Client: The target is ribosome maturation factor RimM from Desulfococcus: MKEEACFIIGKIIGVHGVRGNLKLYPHIESMALLEPGVTVYVGNPENTGATYAIRWAKPHHRTILLALDNVTDRDTAEALVGNDVFTEKSRLPVLEEGHYYWADLIGLAVRTTAFRELGIIASIFRTGSNDVYVIRDGKSEMLIPALASVVKNVDLKHGTMTVDLPEGLIPRD

The starting nanobody is: QVQLVESGGGLVQAEGSLRLSCLVSGDTGIIDAMGWYRQAPGKQREFVARINKYGRTYYADSVRGRFTISKDNSKKTLYLQMGSLQPEDTAVYYCRLYGDDLYWGQGTQVTVSS

Predicted structure:
């Protein structure tokens, strides 16, 4: 699968327990791509990755606990650590309103409700309670929680996100 | 040092086409996004198009359907294919890079005659 035709769901960052369960650092908000029976690739998106069917997946703090068919012991699971989990872009489901793929959010220009430009979304990470958008403006960095009280509009056509921040908030760094 | 060098601008008749290129040199770090902005005489610089590191594209309404942004990572080059050009598209076009720091190119003039 060519890199431009793939969509990365997350990265395997560890193992959980002795029955072959995996810790997945997700690049998605929605569990729709990780439902039981869904087939995913594990490996490098530039090369043909091995395919696996998902047995189950469930959220766990900032990660997802992931069980794959035929990955049932620790040694087999350890061999997968460091790999990407991905699918073809053509298989991406339509997300519910207000939910977005991280790949669509990276590069959005972020502004306040008062139209102050804050920079672009450079990366996203998950905490135990919410996603955090890392906004970069040159060497400056600002962290914005992905909360309904903060994120007021996402316009994927124009590549913008509007946020409601307390007046006078000073960007970090 | 990072340099962005635009090329491909020039004089073109209305309804014509041009392809702008932006060659990136130097150590940019991870490139989060690249884009095109333009500035017409007497106006503020305005957004035209942006492409992120995953290939997602974003356009201003005034150019959607007529312009196409693309990139070639192996050649370190950003492109803007401009079709159905109108006199209102006359401007200096600037390449923009969002990497370890923010960079602008020097600009290339596009002039569309009626």
């Amino acid at each position: 699968m060519k890199e431009e035709a793939c969509f990365i769901i997350g990265k395997i960052i560890g193992v959980h327990g002795v029955r072959g369960n995996l810790k997945l650092y997700p690049h998605i908000e929605s569990m729709a791509l990780l439902e039981p029976g869904v087939t995913v690739y594990v490996g490098n998106p530039e090369n043909t990755g091995a395919t696996y069917a998902i047995r189950w997946a469930k959220p766990h703090h900032r990660t997802i606990l992931l069980a794959l068919d035929n990955v049932t012991d620790r040694d087999t699971a350890e061999a997968l650590v460091g790999n990407d989990v991905f699918t073809e872009k053509s298989r991406l489901p339509v997300l519910e309103e207000g939910h977005y793929y991280w790949a669509d959010l990276i590069g959005l220009a972020v502004r306040t409700t008062a139209f102050r430009e804050l920079g672009i979304i450079a990366s996203i990470f998950r905490t135990g309670s919410n996603d955090v958008y890392v906004i970069r403006d040159g060497k400056s960095e600002m962290l914005i929680p992905a909360l309904a009280s903060v994120v007021k509009n996402v316009d994927l056509k124009h590549g913008t996100m509007t946020v409601d921040l307390p007046e006078g908030l000073i960007p970090r760094d | 040092q990072v340099q962005l060098v635009e090329s491909g601008g020039g004089l073109v008749q209305a309804e014509g086409s041009l392809r702008l290129s932006c060659l990136v040199s130097g150590d940019t770090g991870i490139i989060d996004a690249m884009g095109w902005y333009r500035q017409a005489p007497g106006k503020q610089r305005e957004f035209v198009a942006r492409i992120n590191k995953y290939g997602r594209t974003y356009y201003a309404d005034s150019v959607r359907g007529r312009f196409t942004i693309s990139k070639d990572n192996s050649k370190k080059t950003l492109y803007l294919q401009m079709g159905s050009l109108q006199p209102e598209d006359t401007a200096v076009y600037y390449c923009r890079l969002y990497g370890d720091d923010l960079y602008w190119g020097q600009g290339t003039q596009v002039t569309v005659s009626s």

Consultant: All structures and binding effects here are computed predictions that only experiments could confirm.

Client: Numbering sequentially along each chain, how does the nanobody's D100R mutant compare in predicted affinity with its parent, the starting design?

Consultant: Its predicted affinity matches closely, so the parent stays. Asp100 in CDR3 hydrogen-bonds to target Arg136 through its own backbone. Arginine does likewise, which may be why reversing the charge matters little.

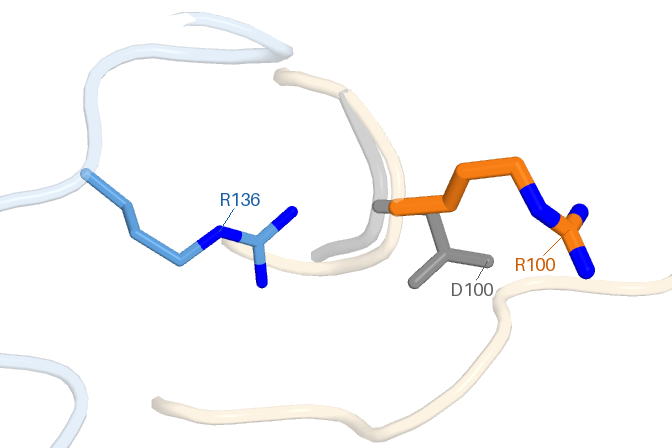
D100R beside target Arg136, with the old side chain gray, the new one orange and target residues blue. Dashes in these pictures mark polar contacts in a single prediction; the text goes by what most predictions agree on, which may be fewer bonds.

Client: Summarise the binding consequence of Y98P.

Consultant: Greatly reduced predicted binding. Tyr98 in CDR3 rests against target Ile120, whereas the mutant cannot be placed reliably. Proline removes the aromatic ring and may also distort the backbone.

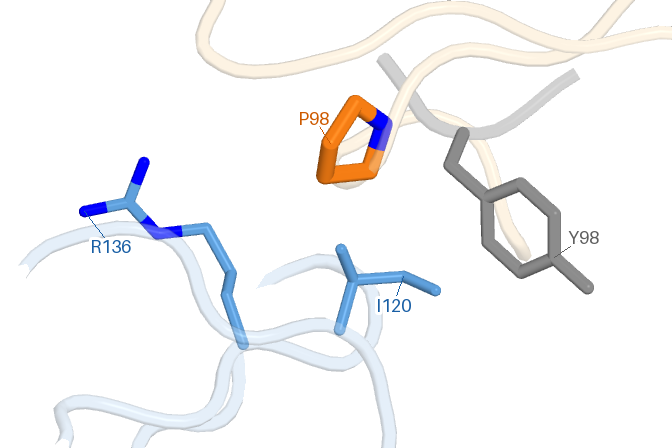
Y98P with target Ile120 and Arg136.

Client: Is Y58K an improvement over the parent?

Consultant: No, it's a large predicted step backward. Tyr58 in CDR2 hydrogen-bonds to the target's Asp104 backbone and lies against its Leu108, Leu156 and Gly159. Lysine yields no dependable complex, perhaps because a flexible, charged chain covers this nonpolar patch poorly.

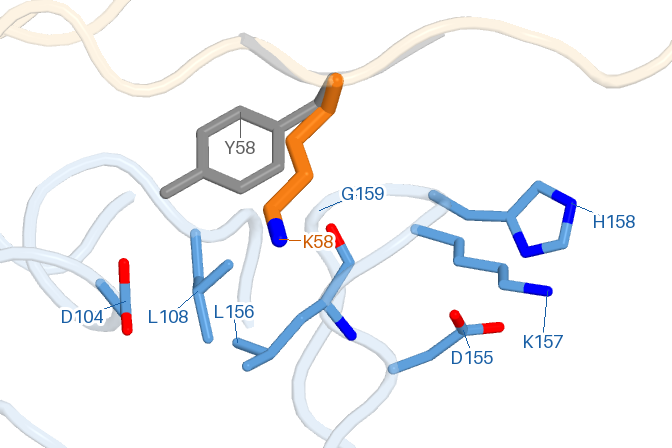
Y58K overlaid on the parent's pose, with target Asp104, Leu108, Leu156 and Gly159.

Client: Does Y58W strengthen the hold on the target?

Consultant: Yes, it strengthens predicted binding and becomes the parent. Trp58 trades the bond to target Asp104 for one to the Leu156 backbone, and fits against target Gly107, Leu108, His158 and Gly159. Binder Arg56 also gains a bond to that Leu156 backbone. The broader ring seems to suit the patch, even though binder Lys53 leaves target Ile106 and binder Tyr59 loses its backbone bond with target Lys157.

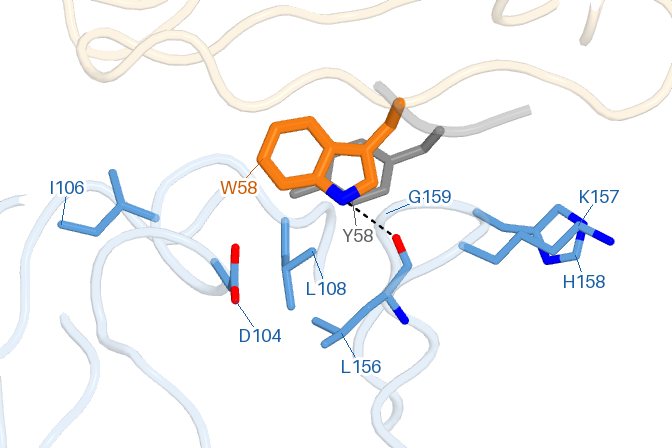
Y58W among target Asp104, Leu108, Leu156, His158 and Gly159.

Client: Is K53R predicted to bind less well than the parent?

Consultant: Yes, much weaker binding is predicted. Lys53 in CDR2 only grazes target Ala122, yet arginine leaves the binding mode uncertain. So slight a contact doesn't explain the loss.

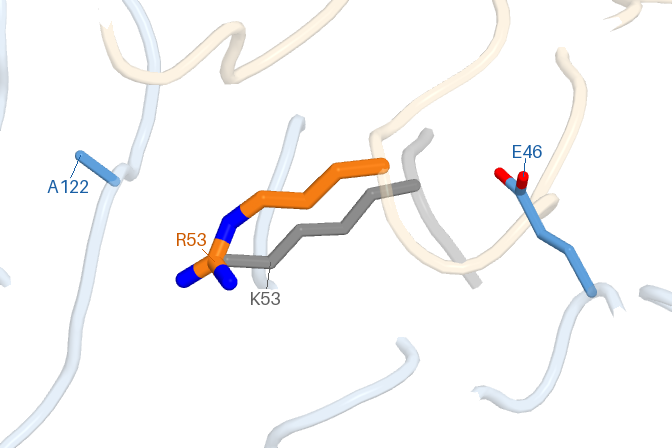
K53R with target Glu46 and Ala122.

Client: Is binding impaired by W58V?

Consultant: Yes, severely, by prediction, and no convincing arrangement emerges. Valine is probably too small to span target Gly107, Leu108, His158 and Gly159, and its side chain cannot replace tryptophan's hydrogen bond to the target's Leu156 backbone.

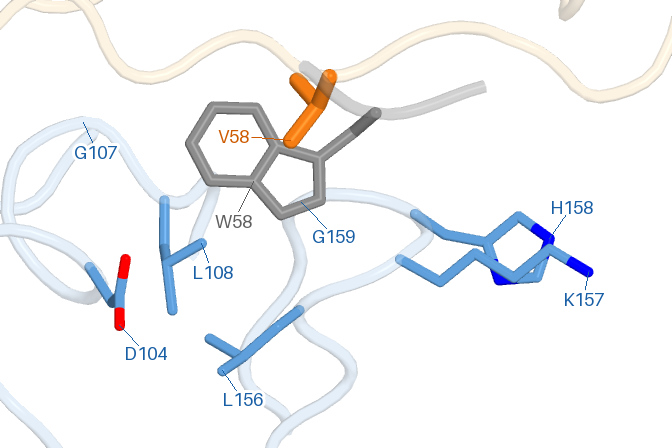
W58V with target Gly107, Leu108, Leu156, His158 and Gly159.

Client: How does Y54L compare with the parent?

Consultant: Its predicted affinity falls far short. Tyr54 in CDR2 covers target Ile8, Ala103 and Ile106, while the mutant has no clear placement. Leucine is also hydrophobic, so the ring's reach or flat shape may be what matters.

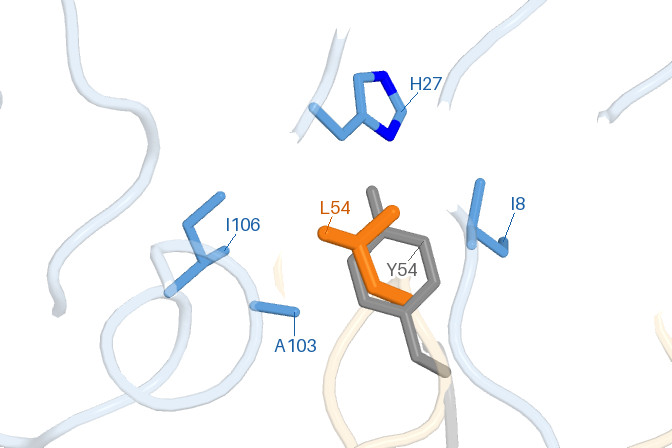
Y54L with target Ile8, His27, Ala103 and Ile106.

Client: Sum up what R50D does to binding.

Consultant: Sharply reduced binding is predicted. Arg50 in CDR2 hydrogen-bonds to the backbone of target Gly107 and Gly159. Aspartate is shorter and cannot donate to carbonyl oxygens, a likely reason no trustworthy complex appears.

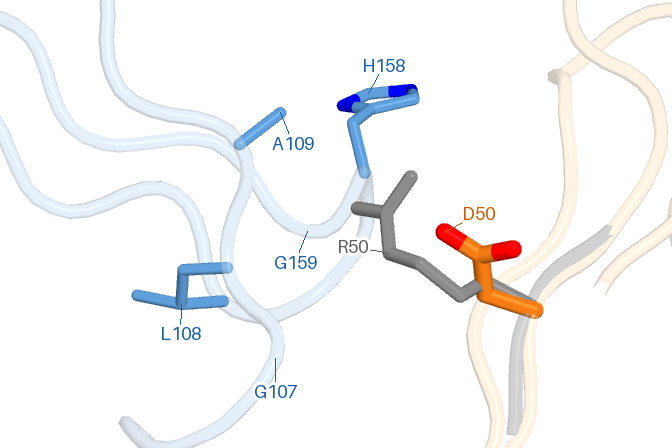
R50D overlaid on the parent's pose, with target Gly107, Leu108 and Gly159.

Client: Is R56K an improvement?

Consultant: No, it's predicted to be on par, so Arg56 stays in CDR2. Lysine keeps the salt bridge to target Asp104. It loses the bond to the target's Leu156 backbone but also avoids the nearby positive charge of target Lys89, and those effects may cancel.

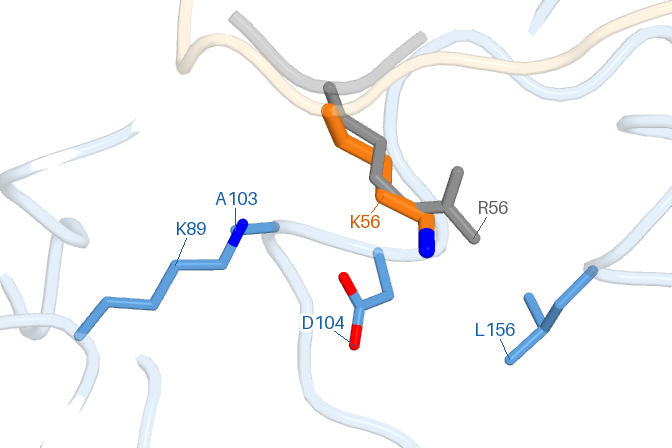
R56K with target Lys89, Asp104 and Leu156.

Client: Does R50Y strengthen binding?

Consultant: No, modelled binding gets far weaker, with no reliable fit. Tyrosine can donate a hydrogen bond, but its rigid ring and lone hydroxyl probably cannot bridge target Gly107 and Gly159 as arginine does.

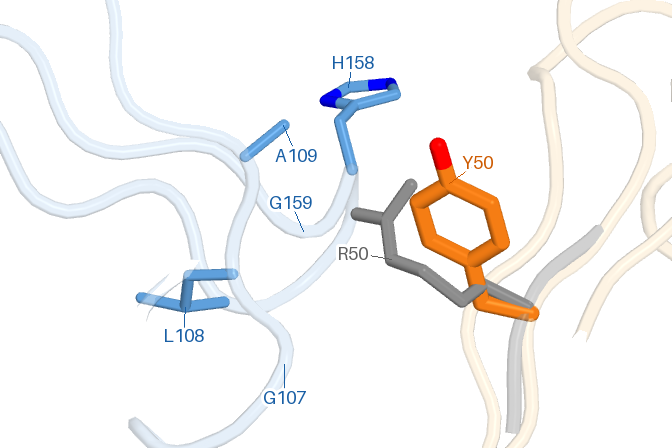
R50Y overlaid on the parent's pose, with target Gly107, His158 and Gly159.

Client: Would L102N be expected to bind less well?

Consultant: No, better binding is expected, and this mutant becomes the parent. Leu102 in CDR3 leans on target Asp137 and Gly138, whereas asparagine hydrogen-bonds to Asp137, plausibly a better match for a polar spot. Elsewhere, binder Asp61 gains a salt bridge with target Lys157, and binder Tyr54 loses touch with target Ala103.

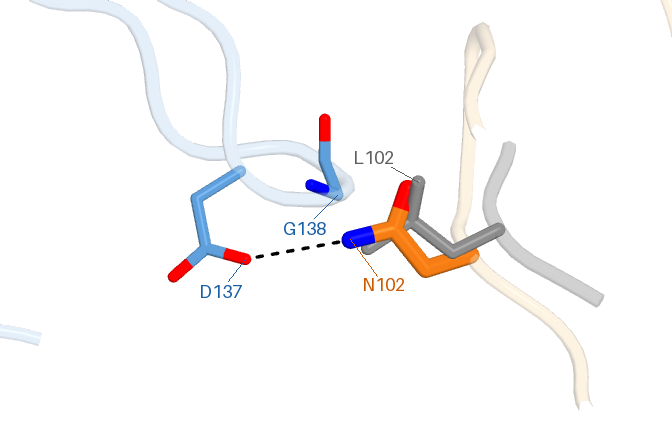
L102N with target Asp137 and Gly138.

Client: Is binding impaired by R50M?

Consultant: Yes, predicted binding is badly impaired, and the nanobody's position is unresolved. Methionine is long and flexible but cannot donate arginine's hydrogen bonds to target Gly107 and Gly159, suggesting that length alone is insufficient.

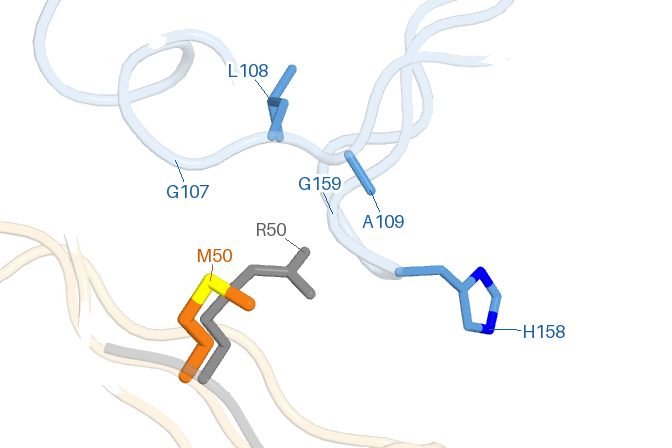
R50M with target Gly107, Ala109 and Gly159.

Client: I would like to know how D32S compares with the parent.

Consultant: It outperforms the parent in the predictions and replaces it. Serine in CDR1 keeps the contact with target Ala122 but gives up aspartate's salt bridge to target Arg136. Binder Asp100 switches from a salt bridge to a backbone hydrogen bond with that arginine, binder Tyr54 regains target Ala103, and binder Asp61 loses its salt bridge to target Lys157. These mixed changes don't clearly explain the gain.

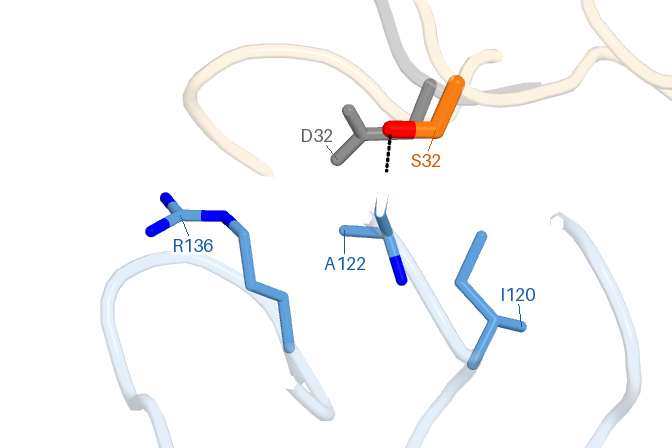
D32S with target Ile120, Ala122 and Arg136.

Client: What is the binding consequence of N102H?

Consultant: Essentially unaltered predicted binding, so Asn102 stays. Both side chains touch target Gly138 and hydrogen-bond to its backbone, which may be enough here. Histidine rests against target Asp137 without asparagine's hydrogen bond, and binder Asp101 loses its salt bridge to target Lys139.

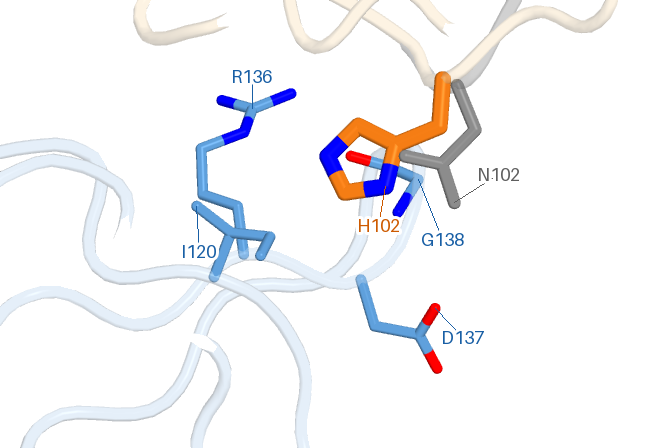
N102H with target Arg136, Asp137 and Gly138.

Client: Does S32F improve on the parent?

Consultant: No, it's computed to be level, and Ser32 is kept. Phenylalanine still meets target Ala122 and also reaches Arg136. That addition may be offset as binder Asp101 loses its salt bridge to target Lys139 and binder Asn102 its bond to the target's Gly138 backbone.

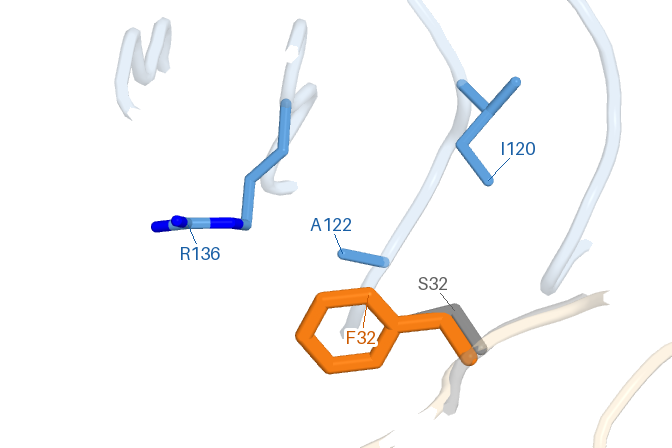
S32F with target Ile120, Ala122 and Arg136.

Client: Does Y98S tighten the nanobody's hold?

Consultant: No, predicted binding gets weaker. Serine still touches target Ile120, and binder Gly99 gains a backbone bond to target Arg136. However, binder Arg50 loses its hydrogen bond to target Gly159, and binder Asn102 those to target Asp137 and Gly138. The tyrosine ring may help seat the wider interface.

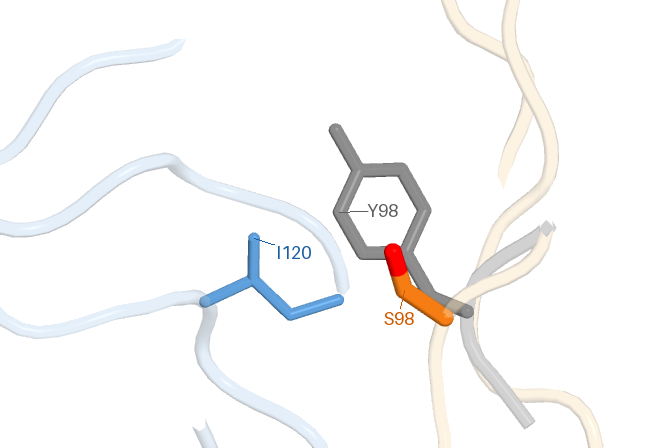
Y98S with target Ile120.

Client: Is weaker binding predicted for N52R?

Consultant: Yes, far weaker binding is predicted. Asn52 in CDR2 nestles against target Ile106 and hydrogen-bonds to the backbone there and at Ala103. Arginine gives no credible complex, probably being too long for such close quarters.

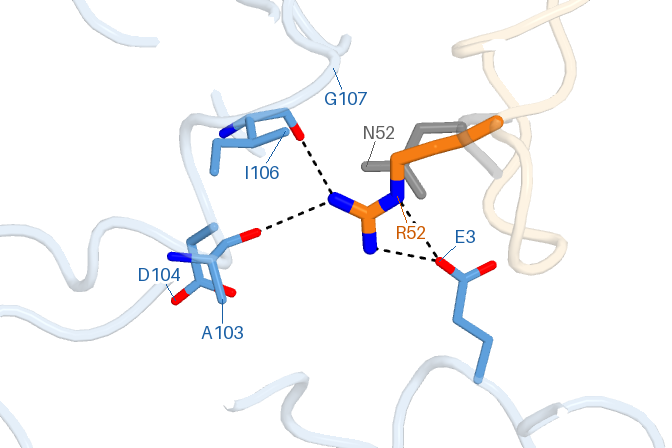
N52R with target Ala103, Asp104, Ile106 and Gly107.

Client: Does R50A impair binding?

Consultant: Yes, heavily, according to the prediction, which offers no settled orientation. Alanine's methyl group cannot replace arginine's bonds to target Gly107 and Gly159, again suggesting that they anchor the nanobody.

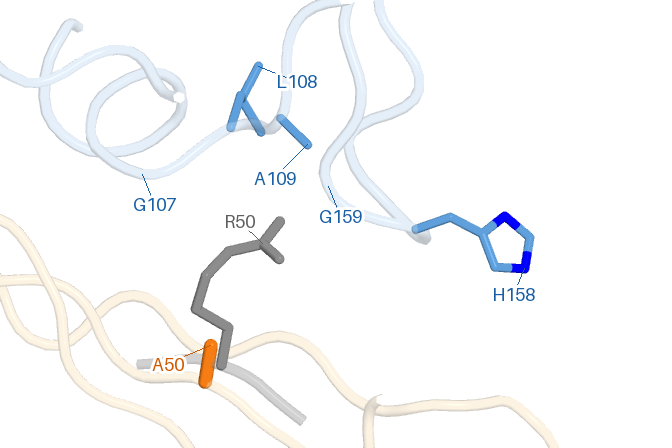
R50A with target Gly107, Leu108 and Gly159.

Client: Which design comes out best overall?

Consultant: The one carrying the substitutions Y58W, L102N and D32S. It is predicted to bind far better than the start, with moderate confidence in the modelled interface: QVQLVESGGGLVQAEGSLRLSCLVSGDTGIISAMGWYRQAPGKQREFVARINKYGRTWYADSVRGRFTISKDNSKKTLYLQMGSLQPEDTAVYYCRLYGDDNYWGQGTQVTVSS

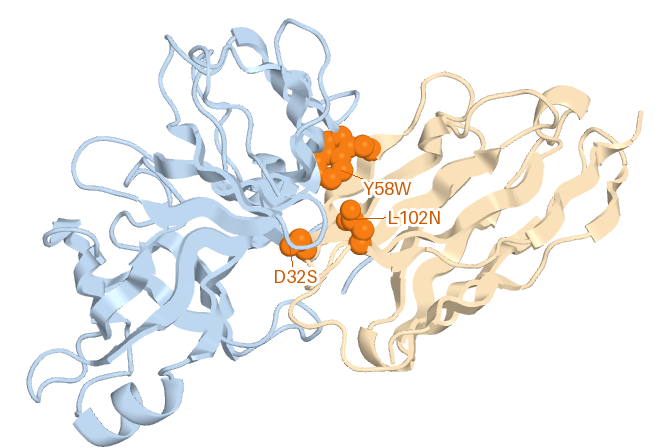
The final complex, with the target pale blue, the binder pale orange and the side chains changed by D32S, Y58W and L102N as orange spheres.

Client: What does this target want from a binder?

Consultant: The predictions favor a CDR2 that hydrogen-bonds to the target's backbone and covers nearby nonpolar surface with aromatic rings. That means binder Arg50 reaching target Gly107 and Gly159, a compact Asn52 bonding to target Ala103 and Ile106, and Tyr54 lying over the same pair. At binder position 58, tryptophan does better than tyrosine, while position 56 accepts arginine or lysine opposite target Asp104.

In CDR3, they favor Tyr98 against target Ile120 and a polar hydrogen-bonding residue, asparagine or histidine, at 102. Binder position 100 tolerates either charge, and at 32 in CDR1 serine beats aspartate, with phenylalanine about level with serine.

They argue against replacing binder Arg50, putting arginine at 52, or removing the rings at 54, 58 and 98. Even the conservative-looking K53R fares badly, so a residue with little contact is not necessarily free to change.